# Nanobody design against a DUF982 protein

The target is a DUF982 domain-containing protein from *Chelativorans*, or possibly one domain of it. The site includes a strand region with Glu15 and Ile18 to Ile22, a helix bearing Arg26, Gln27, Glu30, Phe31, Ile33 and Leu34, and loop residues such as Glu3 and His35.

Target sequence: MKEKRWSEKVSVQGEGDIIFDIVSVRQAAEFLILHWPEAHSGSWKHVHAQTACLDVLEGKRDAEDARRAFLEAAEEAGILSS

Starting binder, a nanobody: QVQLVESGGGLVQAGGSLRLSCVVSGSISSLNVMGWYRQAPGKQRELVAAIIGRDLTGYVDSVKGRFTISKDNAKKTVYLQMNSLKPEDTADYFCNLLNFGPSPRRVWGQGTQVTVSS

In silico complex, binder last:
Amino acid sequence: MKEKRWSEKVSVQGEGDIIFDIVSVRQAAEFLILHWPEAHSGSWKHVHAQTACLDVLEGKRDAEDARRAFLEAAEEAGILSS
Amino acid sequence: QVQLVESGGGLVQAGGSLRLSCVVSGSISSLNVMGWYRQAPGKQRELVAAIIGRDLTGYVDSVKGRFTISKDNAKKTVYLQMNSLKPEDTADYFCNLLNFGPSPRRVWGQGTQVTVSS
């Protein structure tokens, strides 16, 4: 599966105030599935970001569309860093 | 059936280095989170570094730039390279695996002690 890097990293806070710098749609999809805050898991924006990432990885959408969806979900969850 | 065995701890002078290893036995899902936690005497266990999925690494601020988490999938091993060690890094270090699949499971190792003398 292709990496599908996006233009600027997105820094997000995980468990224990750990900071992750996400630079690709693959990394974003993995974070959405494996490390999303439970309080916002399954929200419309969380599901939408997952769908956008899948569409990009299948070659159906531009990586920047998934980046935008990821930013919106991360903002809702309160985990954007910087 | 999945087990984690840590090694590589010991006594080291401040400024020194250690490399911790965590060997996984049993089946691992390709969807997993692996991490290193530490617990100092009288404190809560805290996550210090993690790998999410293939290669997304993250660190707590106090170890960023000094510690590096990595993994070798062929050897089913995760590493924590600890450089520029400080007395405040003294703790039991635990490997942790969150193994995703039909039934996500969290597995802990038994730990390895790191002692940093001044």

Numbering is sequential along each chain and follows no antibody scheme. Every replacement is in the binder, and each candidate is compared with the incumbent, the best design so far. All structures and outcomes are computed, so real binding may differ.

## 1. L56M

What happens with methionine at position 56 in CDR2? L56M is predicted to be neutral, and the incumbent stays. Leucine rests against the target's Phe20, Ile22, Gln27 and Phe31, and methionine, similarly hydrophobic, keeps these contacts and adds Glu30. Elsewhere, the binder's Leu31 reaches target Leu34, while its Ile52 leaves Glu30 and its Tyr59 loses a backbone hydrogen bond to Ile19.

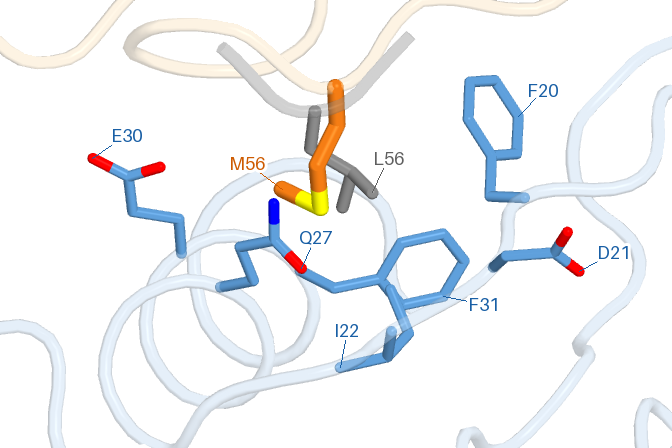
L56M, with the old side chain gray, the new one orange, and target residues including Phe20, Ile22 and Phe31 blue. The close-ups each come from a single predicted structure, whose polar contacts are dashed; a bond that most other predictions lack is treated as absent in the text.

## 2. G53D

How does aspartate fare at position 53 in CDR2? G53D is predicted to be strongly deleterious. Glycine only grazes the target's Glu30 and Leu34, and the candidate has no reliable pose. There may be little room here for a side chain.

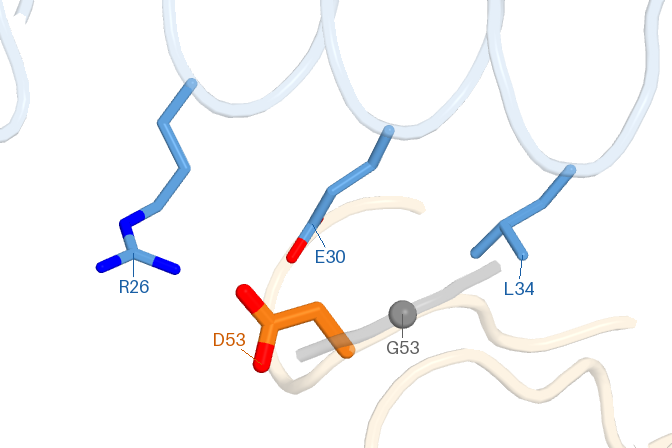
G53D laid onto the incumbent's pose, with target Arg26, Glu30 and Leu34.

## 3. I52L

Can leucine stand in for Ile52 in CDR2? The prediction for I52L is deleterious. Isoleucine lies against the target's Phe20, Glu30, Phe31, Leu34 and His35, whereas the leucine candidate cannot be placed with confidence. Since the two are isomers, side-chain shape probably matters.

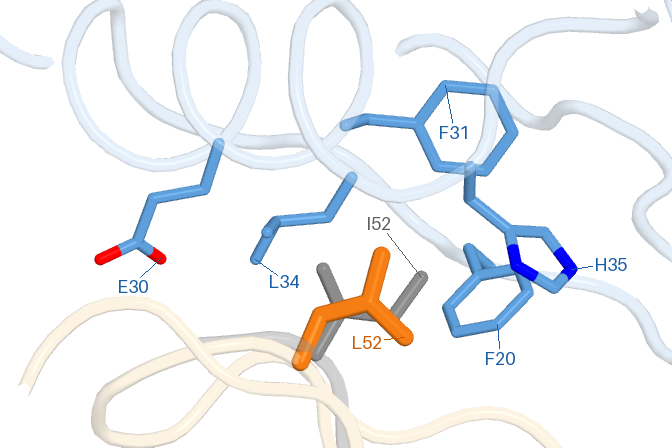
I52L with target Phe20, Glu30, Phe31, Leu34 and His35.

## 4. G53Y

What does tyrosine do at position 53? A strongly deleterious effect is predicted for G53Y. Glycine's light contact with target Glu30 and Leu34 gives way to an uncertain pose. A neutral ring suffers as the acid did, which suggests crowding or a need for glycine's backbone freedom.

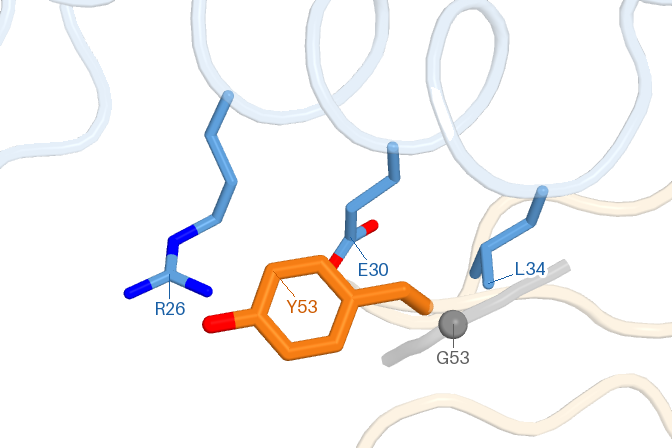
G53Y laid onto the incumbent's pose, with target Arg26, Glu30 and Leu34.

## 5. Y59S

How does serine compare with Tyr59 in CDR2? Y59S is predicted to be beneficial and is carried forward. Tyrosine's backbone hydrogen bond to target Ile19 goes, and serine merely brushes Ile18. The binder's Val60 now meets Ile18, although its Ile52 loses Glu30. A smaller side chain may let this segment settle against the target's strand.

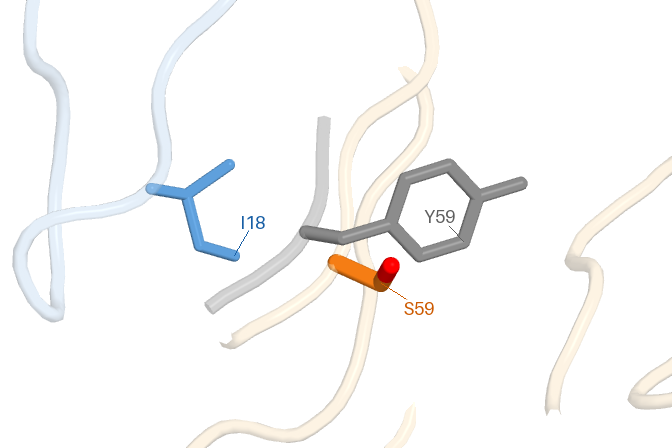
Y59S beside target Ile18.

## 6. V33I

What follows from isoleucine at position 33 in CDR1? V33I is predicted to be strongly deleterious. Valine sits against the target's Leu34, and with just one more carbon no dependable pose emerges. The fit is probably tight already.

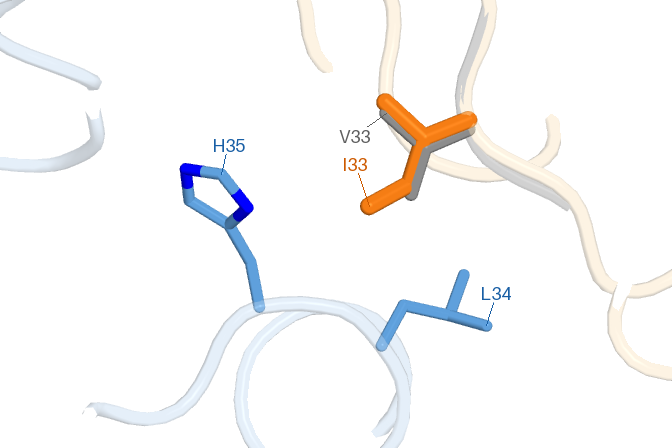
V33I with target Leu34 and His35.

## 7. I52R

Does arginine suit position 52? The prediction for I52R is strongly deleterious. Isoleucine contacts the target's Phe20, Phe31, Leu34 and His35, while the candidate's placement is uncertain. A long, charged side chain likely matches this largely hydrophobic patch even less well than leucine.

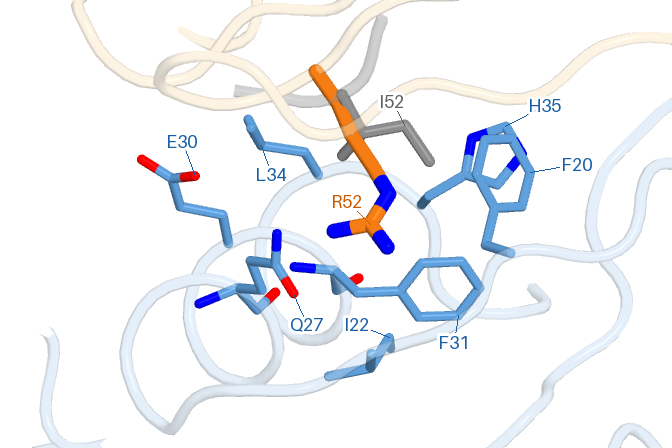
I52R laid onto the incumbent's pose, with target residues including Phe20, Phe31, Leu34 and His35.

## 8. T57I

What about isoleucine for Thr57 in CDR2? T57I, predicted to be beneficial, joins Y59S in the incumbent. Both residues only skim the target's Phe20, and the binder's framework Tyr37 gains packing against Glu15. Isoleucine may favor an extended backbone, but the contacts do not clearly explain the gain.

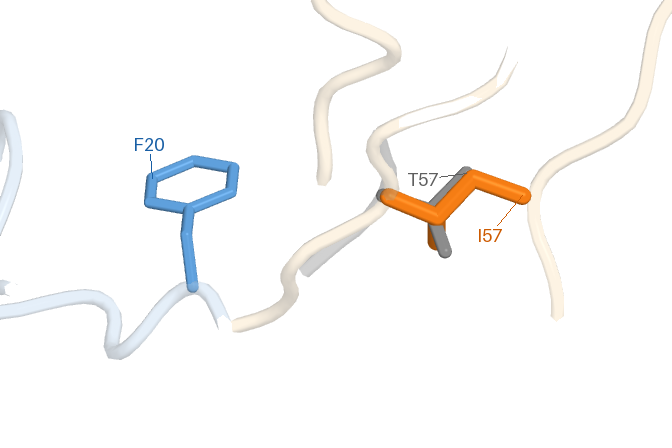
T57I beside target Phe20.

## 9. L56G

How does glycine fare at position 56? A strongly deleterious result is predicted for L56G. Leucine's contacts with target Phe20, Ile22, Gln27 and Phe31 vanish, glycine finds no lasting partner, and the binder adopts another pose. This suggests that a hydrophobic side chain here anchors the interface.

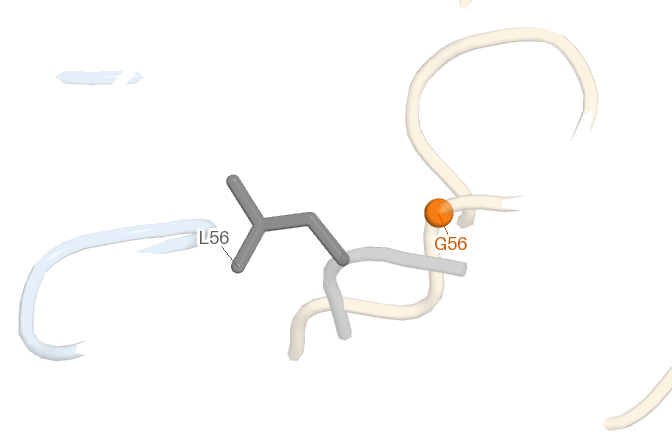
L56G with the incumbent laid onto the candidate's pose and no target residue near enough to draw.

## 10. G53R

What does arginine do at position 53? G53R is predicted to be strongly deleterious. Glycine lies near target Glu30 and Leu34, so a salt bridge to Glu30 might seem possible, yet no reliable pose appears. Acidic, aromatic and basic replacements all suffer, pointing to space or backbone shape as the constraint.

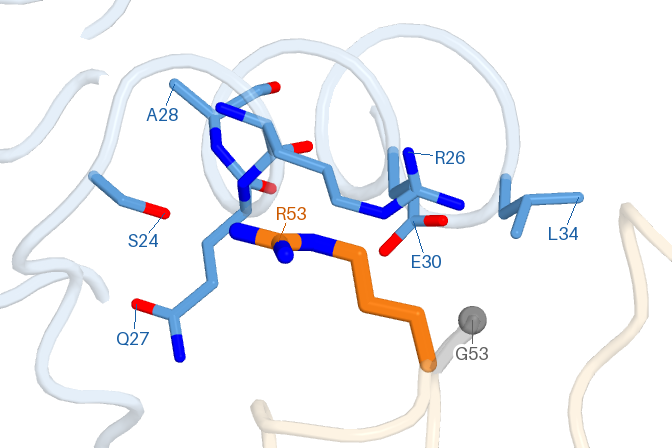
G53R laid onto the incumbent's pose, with target residues including Arg26, Glu30 and Leu34.

## 11. L56N

Can asparagine take the place of Leu56? The prediction for L56N is strongly deleterious. The pose changes, and leucine's packing around target Phe20, Ile22 and Phe31 is traded for faint contact with Trp36 and Ser41. Asparagine is close to leucine in size, so its polarity is the likely problem.

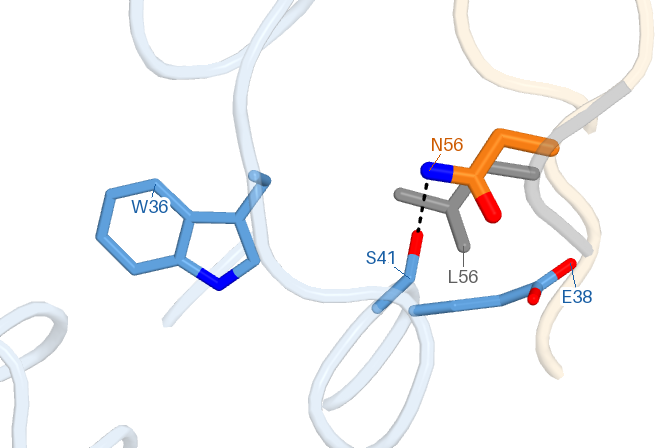
L56N with the incumbent laid onto the candidate's pose, near target Trp36, Glu38 and Ser41.

## 12. G58R

What happens with arginine at position 58 in CDR2? G58R is predicted to be strongly deleterious. Glycine lightly touches the target's Ile18, Ile19 and Phe20. In the candidate's different pose, arginine lies against target Gly42 and hydrogen-bonds to its backbone. The original close approach to the strand probably leaves no room for it.

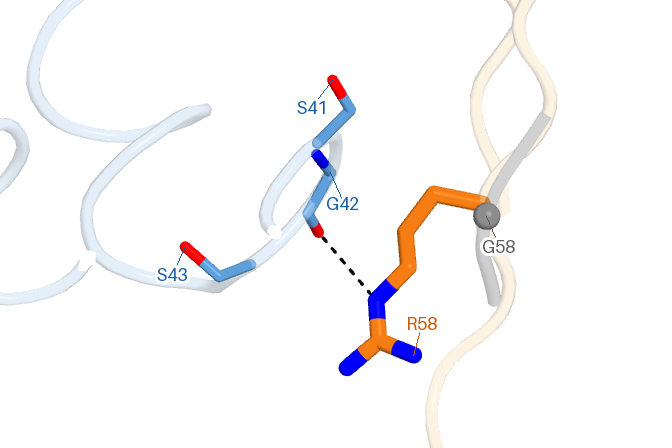
G58R with the incumbent laid onto the candidate's pose, near target Ser41, Gly42 and Ser43.

## 13. F100Y

How does tyrosine compare with Phe100 in CDR3? A beneficial effect is predicted for F100Y, which is added to Y59S + T57I. Both rings rest on the target's Ile33 and Leu34. The hydroxyl might suit a partly exposed position, though no new contact accounts for the gain.

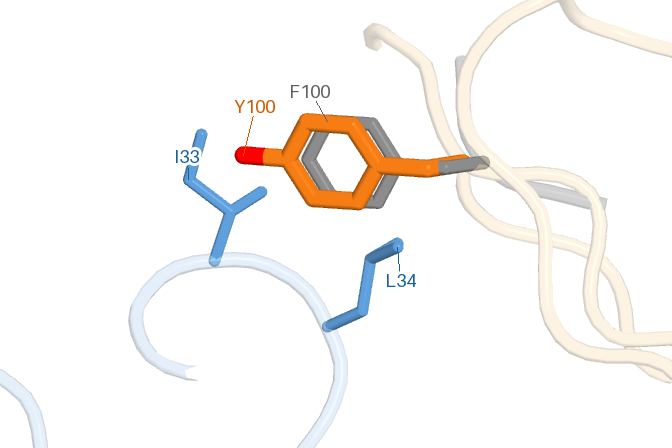
F100Y with target Ile33 and Leu34.

## 14. L56F

Does phenylalanine suit position 56? L56F is predicted to be strongly deleterious. Leucine fits among target Phe20, Ile22, Gln27 and Phe31, but the ring leaves the pose uncertain. Since flexible methionine is tolerated, the hollow probably needs a hydrophobic side chain slimmer than phenylalanine.

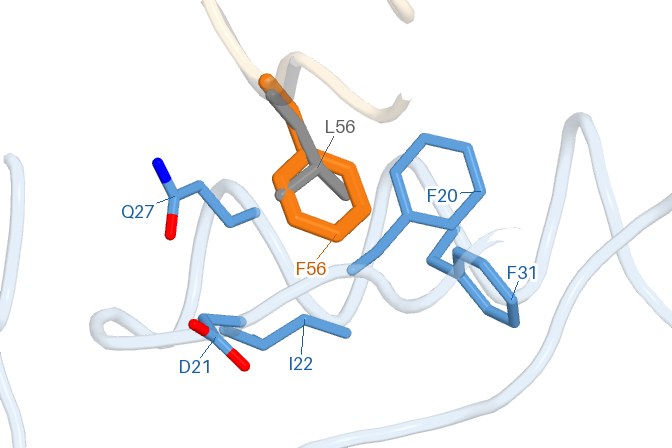
L56F laid onto the incumbent's pose, with target residues including Phe20, Ile22 and Phe31.

## 15. N99P

What does proline do in place of Asn99 in CDR3? N99P is predicted to be beneficial, and the incumbent becomes Y59S + T57I + F100Y + N99P. Neither residue contacts the target consistently. However, the binder's Arg106 gains a salt bridge to target Glu15, while its Tyr37 loses packing there. Proline may stiffen the loop in a shape that positions Arg106.

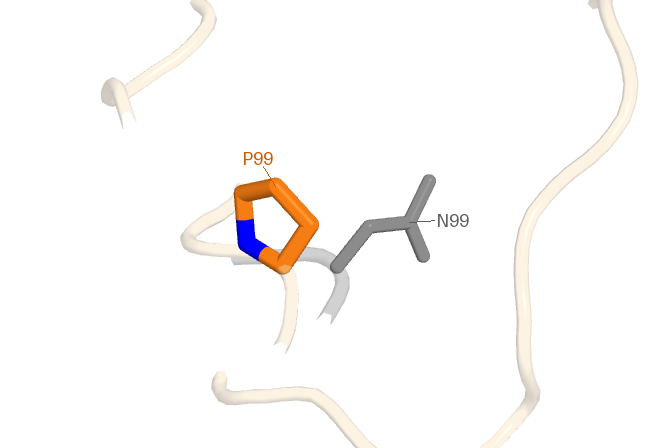
N99P, with no target residue near enough to draw.

## 16. S59R

How does arginine compare with Ser59? The prediction for S59R is deleterious. Serine brushes target Ile18, and arginine adds only a glancing contact with Ile19. As serine also outdoes tyrosine, a small side chain seems preferred.

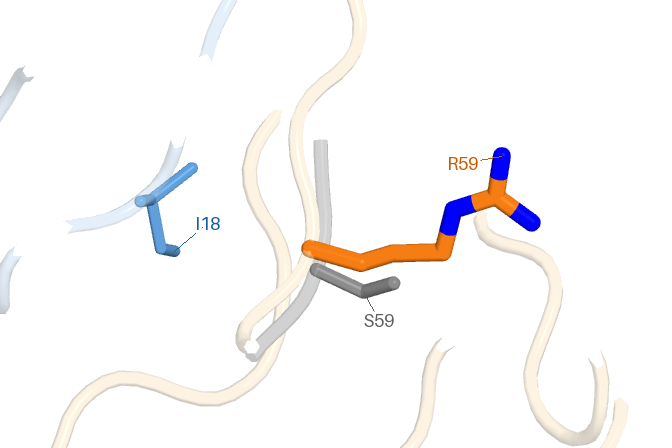
S59R beside target Ile18.

## The resulting design

The best design overall is T57I + Y59S + N99P + F100Y. It is predicted to be far better than the start, with a confidently modelled interface.

Its sequence: QVQLVESGGGLVQAGGSLRLSCVVSGSISSLNVMGWYRQAPGKQRELVAAIIGRDLIGSVDSVKGRFTISKDNAKKTVYLQMNSLKPEDTADYFCNLLPYGPSPRRVWGQGTQVTVSS

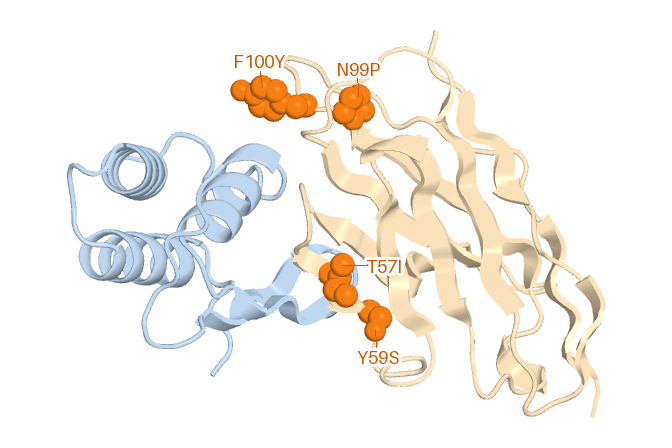
The whole complex, with the target pale blue, the binder pale orange and the changed side chains as orange spheres.

## What this target wants

The predictions favor closely fitted aliphatic side chains at the center: binder Ile52 and Leu56 on the patch around target Phe20 and Phe31, and binder Val33 on Leu34. Methionine is tolerated at 56. Around this core, the binder's Tyr100 covers target Ile33 and Leu34, its Leu31 meets Glu30 and Leu34, and its Leu47 and Val60 meet Ile18.

Polar contacts line the rim in the model, although these binder positions are untested. Arg54 and Asp55 form salt bridges with target Glu3 and Arg26 respectively, each also lying near a like charge, while Tyr37 and Arg106 engage Glu15.

The predictions also favor isoleucine at binder position 57, serine at 59 and proline at 99, all with little or no direct contact. They argue against giving up glycine at 53 or 58, enlarging Val33, reshaping or charging Ile52, placing bulk at 59, or making position 56 tiny, polar or aromatic.